Nanobody substitutions at the surface of a BlaI/MecI/CopY family transcriptional regulator

The target is a BlaI/MecI/CopY family transcriptional regulator from a Chloroflexota bacterium; the sequence used may be one domain of it. The binder is a nanobody, a single antibody domain that reaches its target mainly through three loops, CDR1, CDR2 and CDR3. Both chains are numbered sequentially from their first residue.

Target sequence: MGAESAQGGGLDRLLGGLEREIMELLWLRGETSVRDVFEALNARRSEGRQLAYTTVMTVMARLADKGLLARHLVGKAHAYRVTCSRDMFLASASENLARQLVEDFGEAAIAGFVNVLQRVAPERLAALRRRARVRDADAFS

Starting nanobody sequence: QVQLVESGGGLVQAGGSLRLSCAASGFTGLIFKMAWYRQAPGKEREWVAAILVNAGETKYADSVKGRFTISRDNAKNTVYLQMNSLKPEDTAVYYCYVLSFSEYWGQGTQVTVSA

Folding the sequences together gives this model.
């Protein structure tokens, strides 16, 4: 198993657990400070599981170094914001995963996705099928 | 299929310049960071410069600030490293790096700076 082949699903390689929590907070809040994120994360944690301020600061700086957050100085402290919306991030992540599966397993991967959607989200599958039929009808206009 | 293709390496005298290019193709979805790393014989690979794509921010290692410039052609997903005032200490294999939902590395291009 090489370094690239060990990356199980892409998202796990890009975002660790705490990184993911921080991204979810900033997607909800917009621009915020390390202090505000620190307080929000610790409000959810028991006393024995509190994060250090410097840990939160370091992880947020790493997210900025990855290009997932942008930051600028407001006085002597950094203000952070996300660089893409949650919807855009998840759509891109899903597209990347689907591409990898099609590369690995060919057109059979598409059939597998349809079967899963039929079982777990049949209404979403029906909506996708309706949109495809509308596109075909427009092509005959 | 993702490909990173570096070019522009070679032999140059100290004080000279080179421009490295890295053409990135086959990416679907977001690219978060594009960067250059280098590895001299007997040393660990070290970071040189980066572009944080959506922020538009560039960053440089202290050893190259003021001499190297990283830039990007947004339309072509190509990243460049303009290297000026080259020193023998800059001799290394230079690697293109792209961060998307995975890390991707080029094969490297040799830069040799003679005294």

In the starting model, all three loops touch the target. In CDR1, the binder's F32 lies against target residues L14, L68 and F89, L30 rests on S92, T28 meets R99, and the side chain of K33 hydrogen-bonds to the backbone of D65. In CDR2, L52 touches G67, N54 touches T83, and K59 forms a salt bridge with D65, although the target's R71, also positive, is close by. In CDR3, L99 sits over L14 and K66, while F101 reaches a largely greasy patch that includes L14, F89 and A93. The site thus mixes hydrophobic ground with charged residues.

Nothing here was measured in a laboratory: the structures are computed, and each effect was judged by how a structure prediction model scored the interface. Every step changes the parent sequence, meaning the best design so far, and a substitution is carried forward only if it comes out ahead.

The first step combined F32A in CDR1 with L52Q in CDR2. The pair fell far below the parent sequence in the prediction, and the model no longer placed the nanobody reliably. F32 had covered the target's L14, L68 and F89, and L52 had touched G67. Alanine offers much less greasy surface than phenylalanine, which may be part of the reason, but the two changes were not separated.

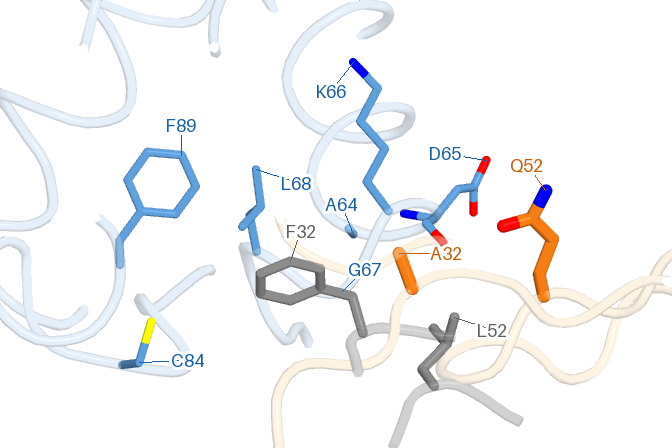
F32A and L52Q near target residues A64, D65, K66, G67, L68, C84 and F89, with the old side chains in gray, the new ones in orange and the target in blue. Throughout, dashed lines are the polar contacts of just the one model drawn; the text follows the consensus of the predictions, so the two can differ.

The next step was L99Y, in CDR3. It came out ahead in the prediction, so Y99 joined the parent sequence. The leucine had touched the target's L14 and K66; the tyrosine kept only K66. An aromatic ring with a polar hydroxyl probably suits a lysine better than a purely greasy leucine does. Contacts also appeared elsewhere: the binder's Q1 backbone hydrogen-bonded to E103, V2 met R99, and the T28 side chain bonded to the backbone of E95.

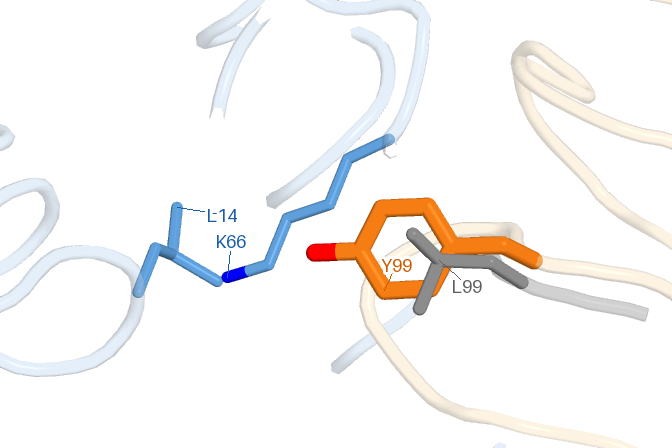
L99Y beside target residues L14 and K66.

The same position was then changed again, with Y99R. This was a far poorer predicted binder, and no dependable placement was found. Y99 had been resting on the target's K66. Arginine is positively charged, as K66 is, so repulsion between like charges is a likely reason.

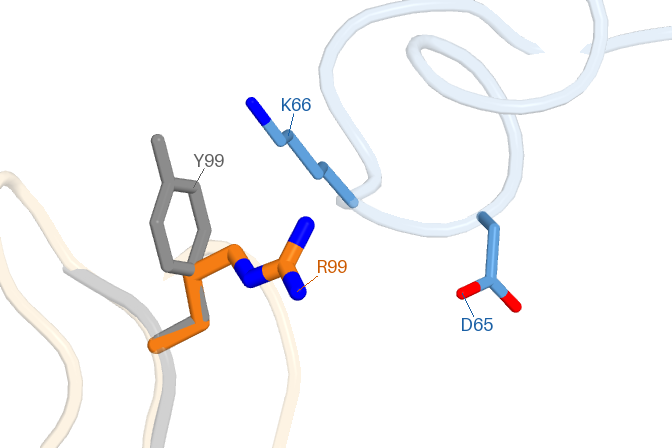
Y99R laid onto the earlier design's pose, beside target residues D65 and K66.

Step four paired L30D in CDR1 with F101V in CDR3. The calculation disfavored the pair. L30 had packed against C84 and S92 of the target while its backbone hydrogen-bonded to S92; D30 kept only that backbone bond. V101 still touched the same residues as F101 had: F89, S92, A93 and N96. The loss of greasy contact at position 30 is a plausible cause, though valine's smaller surface may also have contributed. T28 lost its contacts with E95 and R99 as well.

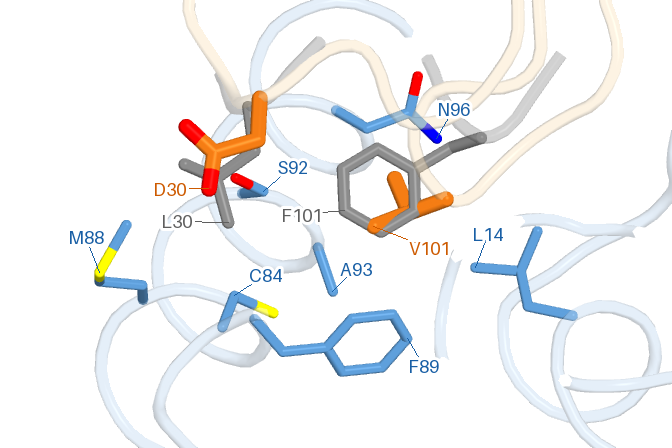
L30D and F101V near target residues L14, C84, M88, F89, S92, A93 and N96.

A55N in CDR2 and S100D in CDR3 were tried together next. They scored far below the parent sequence, even though D100 gained hydrogen bonds to the target's N96 and a salt bridge with R99, where S100 had only brushed N96. At position 55, alanine's packing on A70 shrank to a marginal touch on A70 and R81. The bonds from Q1 to E103 and from T28 to E95 disappeared too. The contacts do not show which change did the damage, but a new salt bridge plainly did not guarantee a better prediction.

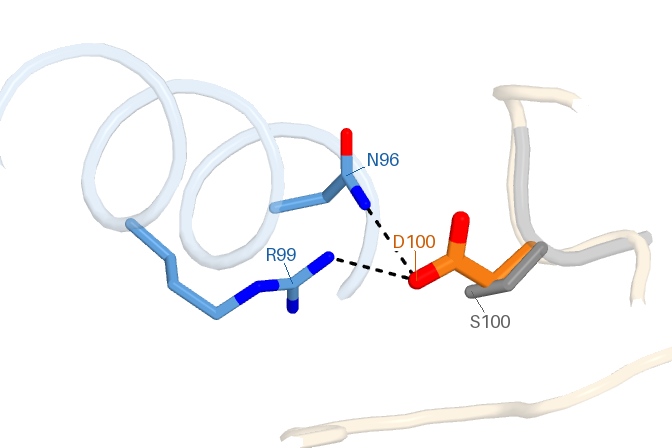
S100D beside target residues N96 and R99.

The following step joined G29L in CDR1 to L52I in CDR2, and the result ranked below the parent sequence. L29 packed on the target's S92, E95 and N96, which G29 had hardly met, and I52 rested on G67 more firmly than L52 had. Against these gains, Q1 lost its bond to E103, V2 its contact with R99, and T28 its bond to the backbone of E95. One reading is that the added bulk disturbed neighboring contacts worth more than the new ones.

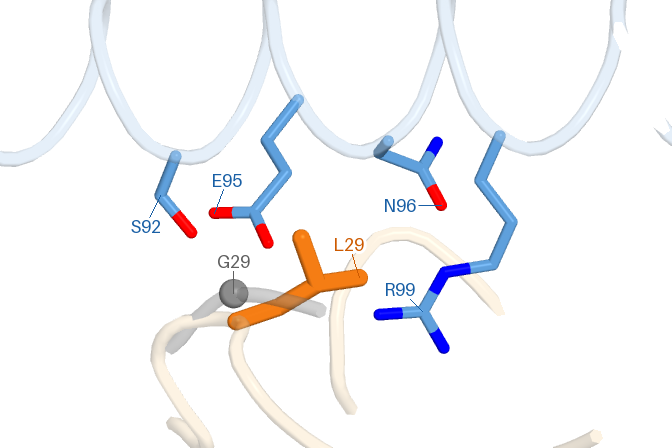
G29L near target residues S92, E95, N96 and R99.

L30S and A55V came next, in CDR1 and CDR2. Together they made a poorer predicted binder. S30 kept the backbone hydrogen bond to the target's S92 and added one from its side chain, but lost leucine's packing on C84 and S92. V55 touched T83 instead of A70. As with aspartate at position 30, a small polar side chain gave up greasy contact, which may explain part of the drop; the share due to A55V is unknown.

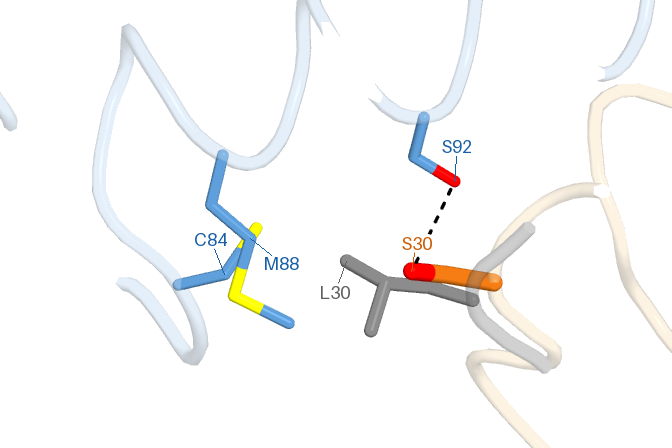
L30S near target residues C84, M88 and S92.

In the next step, F32K in CDR1 accompanied Y104R in CDR3. The prediction dropped steeply, with no trustworthy arrangement of the two chains. F32 had covered the target's G67, L68 and F89, and Y104 had hydrogen-bonded to R99 and Q100. Both replacements are positively charged: lysine is a poor match for a greasy patch, and arginine would face the positive R99. Either could be responsible.

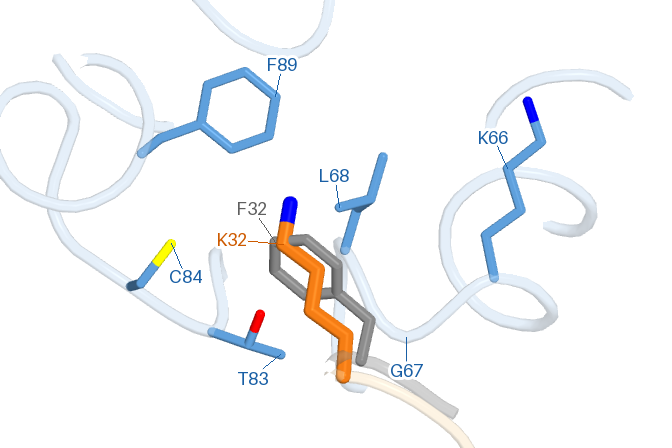
F32K laid onto the earlier design's pose, near target residues K66, G67, L68, T83, C84 and F89.

L52P in CDR2 was then combined with Y104W in CDR3, and the pair came out behind the parent sequence. P52 made no lasting contact, where L52 had at least grazed the target's A64, D65 and G67. W104 only skimmed E4 and R99, losing tyrosine's hydrogen bonds to R99 and Q100. Those lost bonds are a reasonable suspect, but the proline may have contributed.

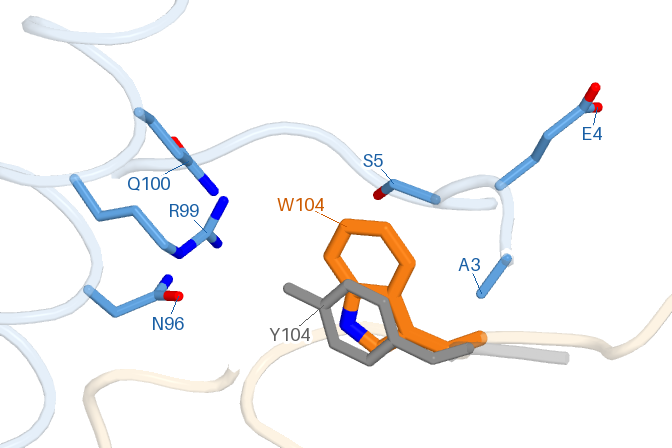
Y104W near target residues A3, E4, S5, N96, R99 and Q100.

Position 104 changed again in the next step, as Y104F, together with S100G. This pair was also disfavored by the calculation. F104 lacks tyrosine's hydroxyl and lost the hydrogen bonds to the target's R99 and Q100, keeping a slight touch on R99. G100 grazed N96 much as S100 had. The missing hydroxyl fits the lower score, although glycine's effect on the loop cannot be ruled out.

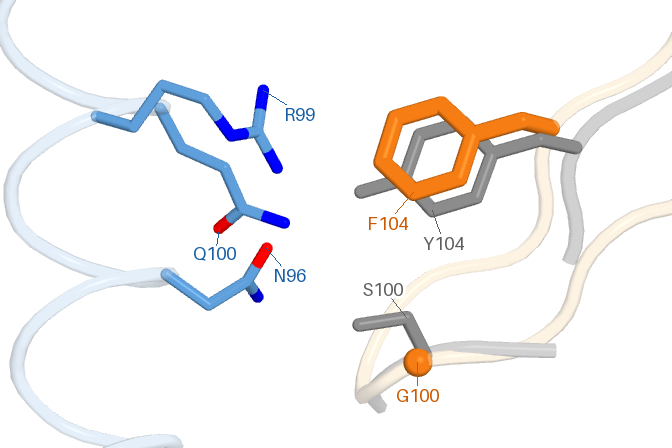
S100G and Y104F near target residues N96, R99 and Q100.

F32N was tested alone. It scored far below the parent sequence. The asparagine still touched the target's G67 but no longer reached L68 or F89. A short polar side chain is a weak substitute for a large greasy ring here, which probably explains much of the fall. Farther along, T28 lost its packing on E95 and R99, and F101 lost N96.

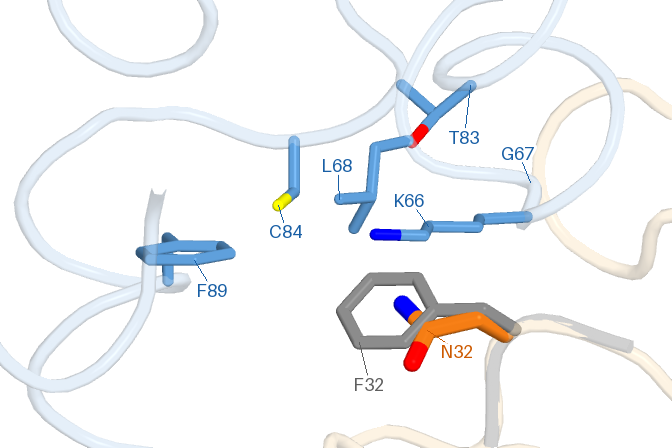
F32N near target residues K66, G67, L68, T83, C84 and F89.

Next came T28I in CDR1 with S102D in CDR3. The prediction barely moved, and the parent sequence was kept. T28 had hydrogen-bonded to the target's R99 and the backbone of E95 while packing on both residues. I28 cannot make those side-chain bonds, but it kept the packing, which may be why so little was lost. D102 made no lasting contact, where S102 had only grazed Q100.

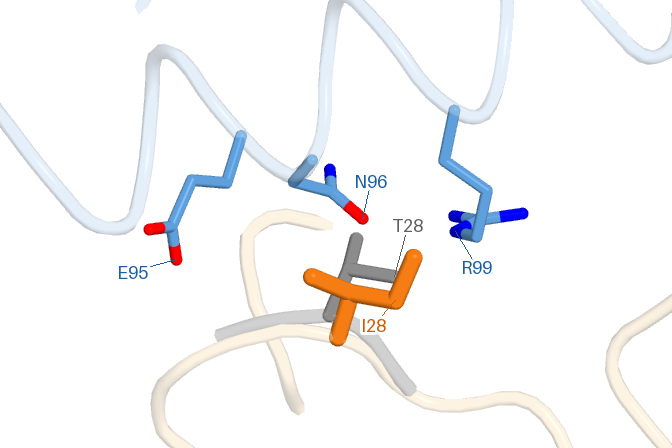
T28I near target residues E95, N96 and R99.

F32H and A55R were then introduced together. They proved a far poorer predicted binder, again without a settled pose. Histidine has a ring but is more polar than phenylalanine, so it may suit the surface formed by the target's G67, L68 and F89 less well. At position 55, a long, charged arginine replaced the small alanine that had rested on A70, and it may share the blame.

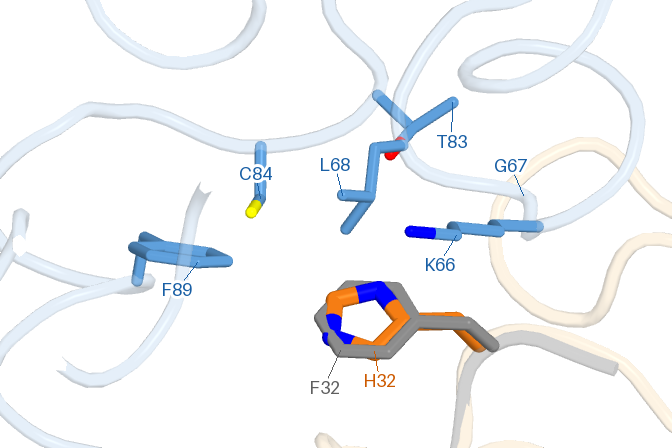
F32H near target residues K66, G67, L68, T83, C84 and F89.

S100K, in CDR3, was examined alone. It came out far behind in the prediction, despite a new hydrogen bond to the target's S92 and packing on N96. The binder's E57 also gained a salt bridge with R81. Meanwhile V2 lost R99, and T28 lost its contacts with E95. The contacts alone do not explain so large a drop.

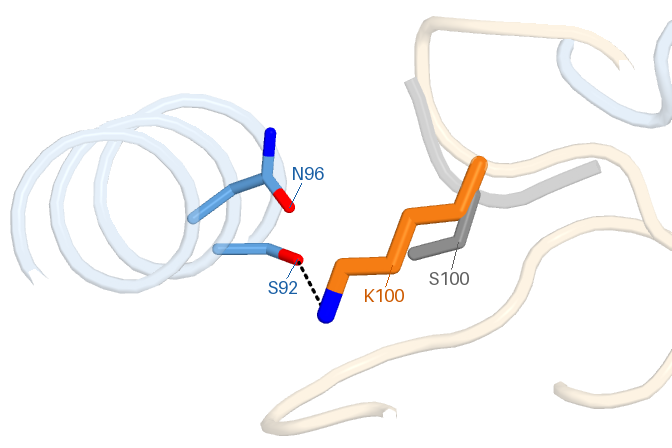
S100K beside target residues S92 and N96.

Two neighboring CDR2 positions changed in the next step, L52N and N54L. The pair was favored by the calculation, and both substitutions entered the parent sequence. Where L52 had only grazed the target, N52 packed on G67 and its side chain hydrogen-bonded to the backbone of L69. L54 kept N54's contact with T83 and added C84. A polar side chain that can bond to exposed backbone, beside a greasy one on T83 and C84, seems a better match, though the two effects were not separated.

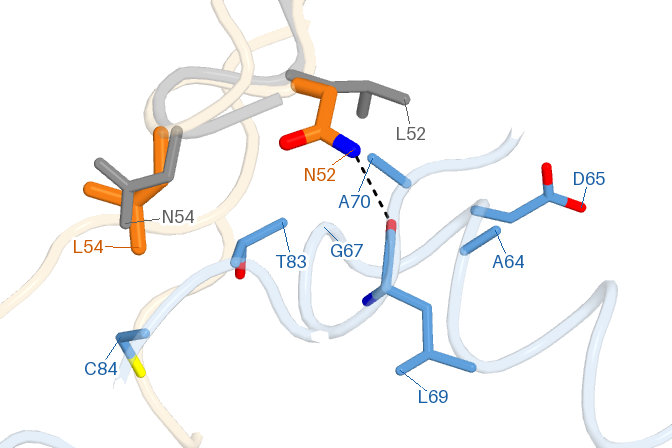
L52N and N54L near target residues A64, D65, G67, L69, A70, T83 and C84.

N52L and Y99L followed, restoring leucine at both positions while L54 stayed. The score fell far below the parent sequence, and the nanobody shifted on the target. N52's contacts with G67 and L69 vanished, as did Y99's with K66, and neither leucine found a steady partner. Losing the polar character of both residues may have loosened this side of the interface, but the pair does not show which mattered more.

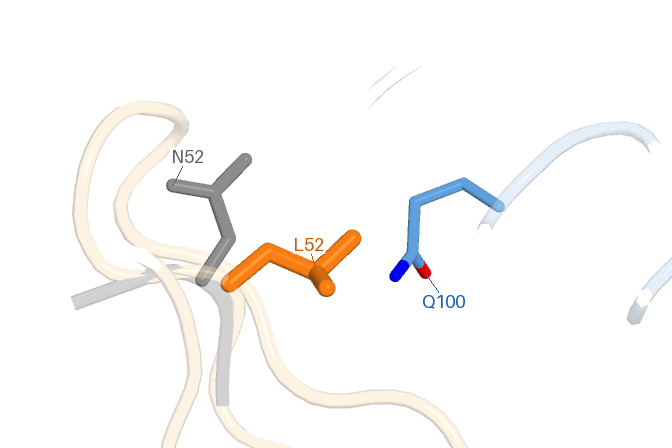
N52L beside target residue Q100, with the old binder laid onto the new pose.

F32V was tried by itself. It was a far poorer predicted binder, and no convincing pose emerged. Valine is greasy like phenylalanine but much smaller and not aromatic, so it probably cannot cover the target's G67, L68 and F89 as well.

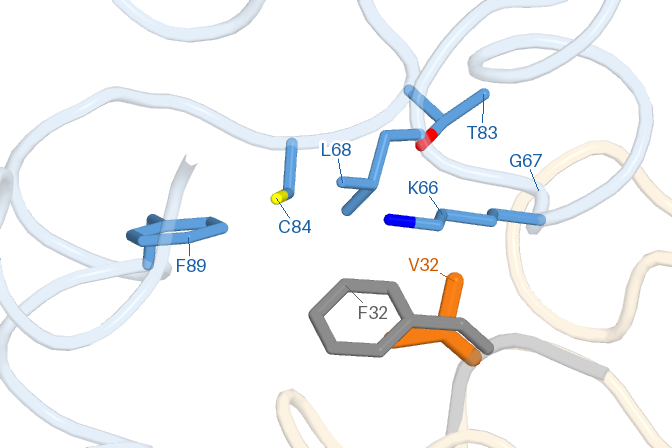
F32V near target residues K66, G67, L68, T83, C84 and F89.

The last step paired G29L in CDR1 with L54S in CDR2. It ranked far below the parent sequence. L29 packed on the target's E95 and N96, but T28 lost its packing on E95 and its hydrogen bond to R99, and Q1 lost E103. S54 still met T83 but not C84. The smaller, polar serine gives up greasy contact, a possible reason, while L29 may have disturbed its neighbors.

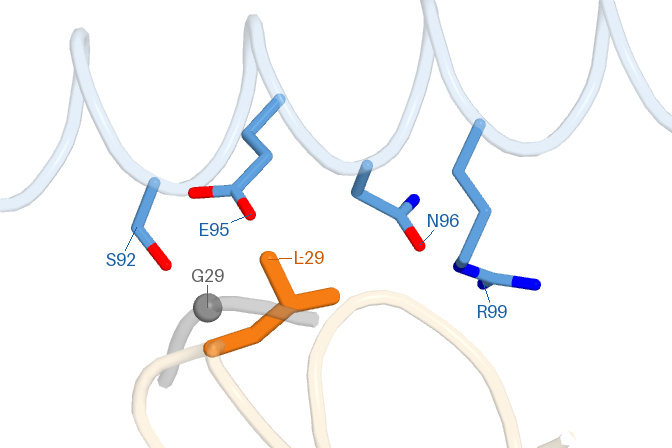
G29L near target residues S92, E95, N96 and R99.

The overall best is therefore the starting nanobody carrying L99Y, L52N and N54L. Its predicted interface is confident, and it scores far above the starting design.

Final nanobody sequence: QVQLVESGGGLVQAGGSLRLSCAASGFTGLIFKMAWYRQAPGKEREWVAAINVLAGETKYADSVKGRFTISRDNAKNTVYLQMNSLKPEDTAVYYCYVYSFSEYWGQGTQVTVSA

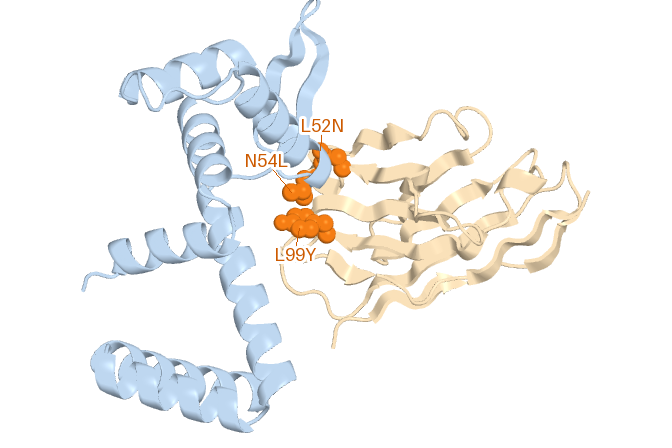
The whole final complex, with the target in pale blue, the nanobody in pale orange and the side chains that differ from the start as orange spheres.

Taken together, the predictions favor a binder that matches this target's mixed surface position by position. The clearest requirement is phenylalanine at 32, over the target's G67, L68 and F89: alanine, lysine, asparagine, histidine and valine all did far worse there, and asparagine and valine did so alone. The position appears to need a side chain that is both large and greasy. Leucine at 30 is also favored, over C84, M88 and S92, since both polar replacements came out behind, though each had a companion change. F101 fills a similar role near F89 and A93, but its only test was a paired one.

Over K66, tyrosine at 99 is favored above leucine, and arginine is best avoided. In CDR2, the predictions favor asparagine at 52, bonding to the backbone of L69, with leucine at 54 against T83 and C84; this rests on paired changes. Tyrosine at 104, which hydrogen-bonds to R99, also looks worth keeping, as arginine, tryptophan and phenylalanine all lost ground in combinations. K33 and K59 both engage D65 and were never varied.

Small residues look safest at 29, 55 and 100. Lysine at 100 failed alone; the other evidence comes from pairs. Position 28 seems more tolerant, provided its packing on E95 and R99 remains. The broader lesson is that a new contact is not automatically a gain: several substitutions added hydrogen bonds, packing or even a salt bridge and still ranked lower, often as contacts elsewhere were lost.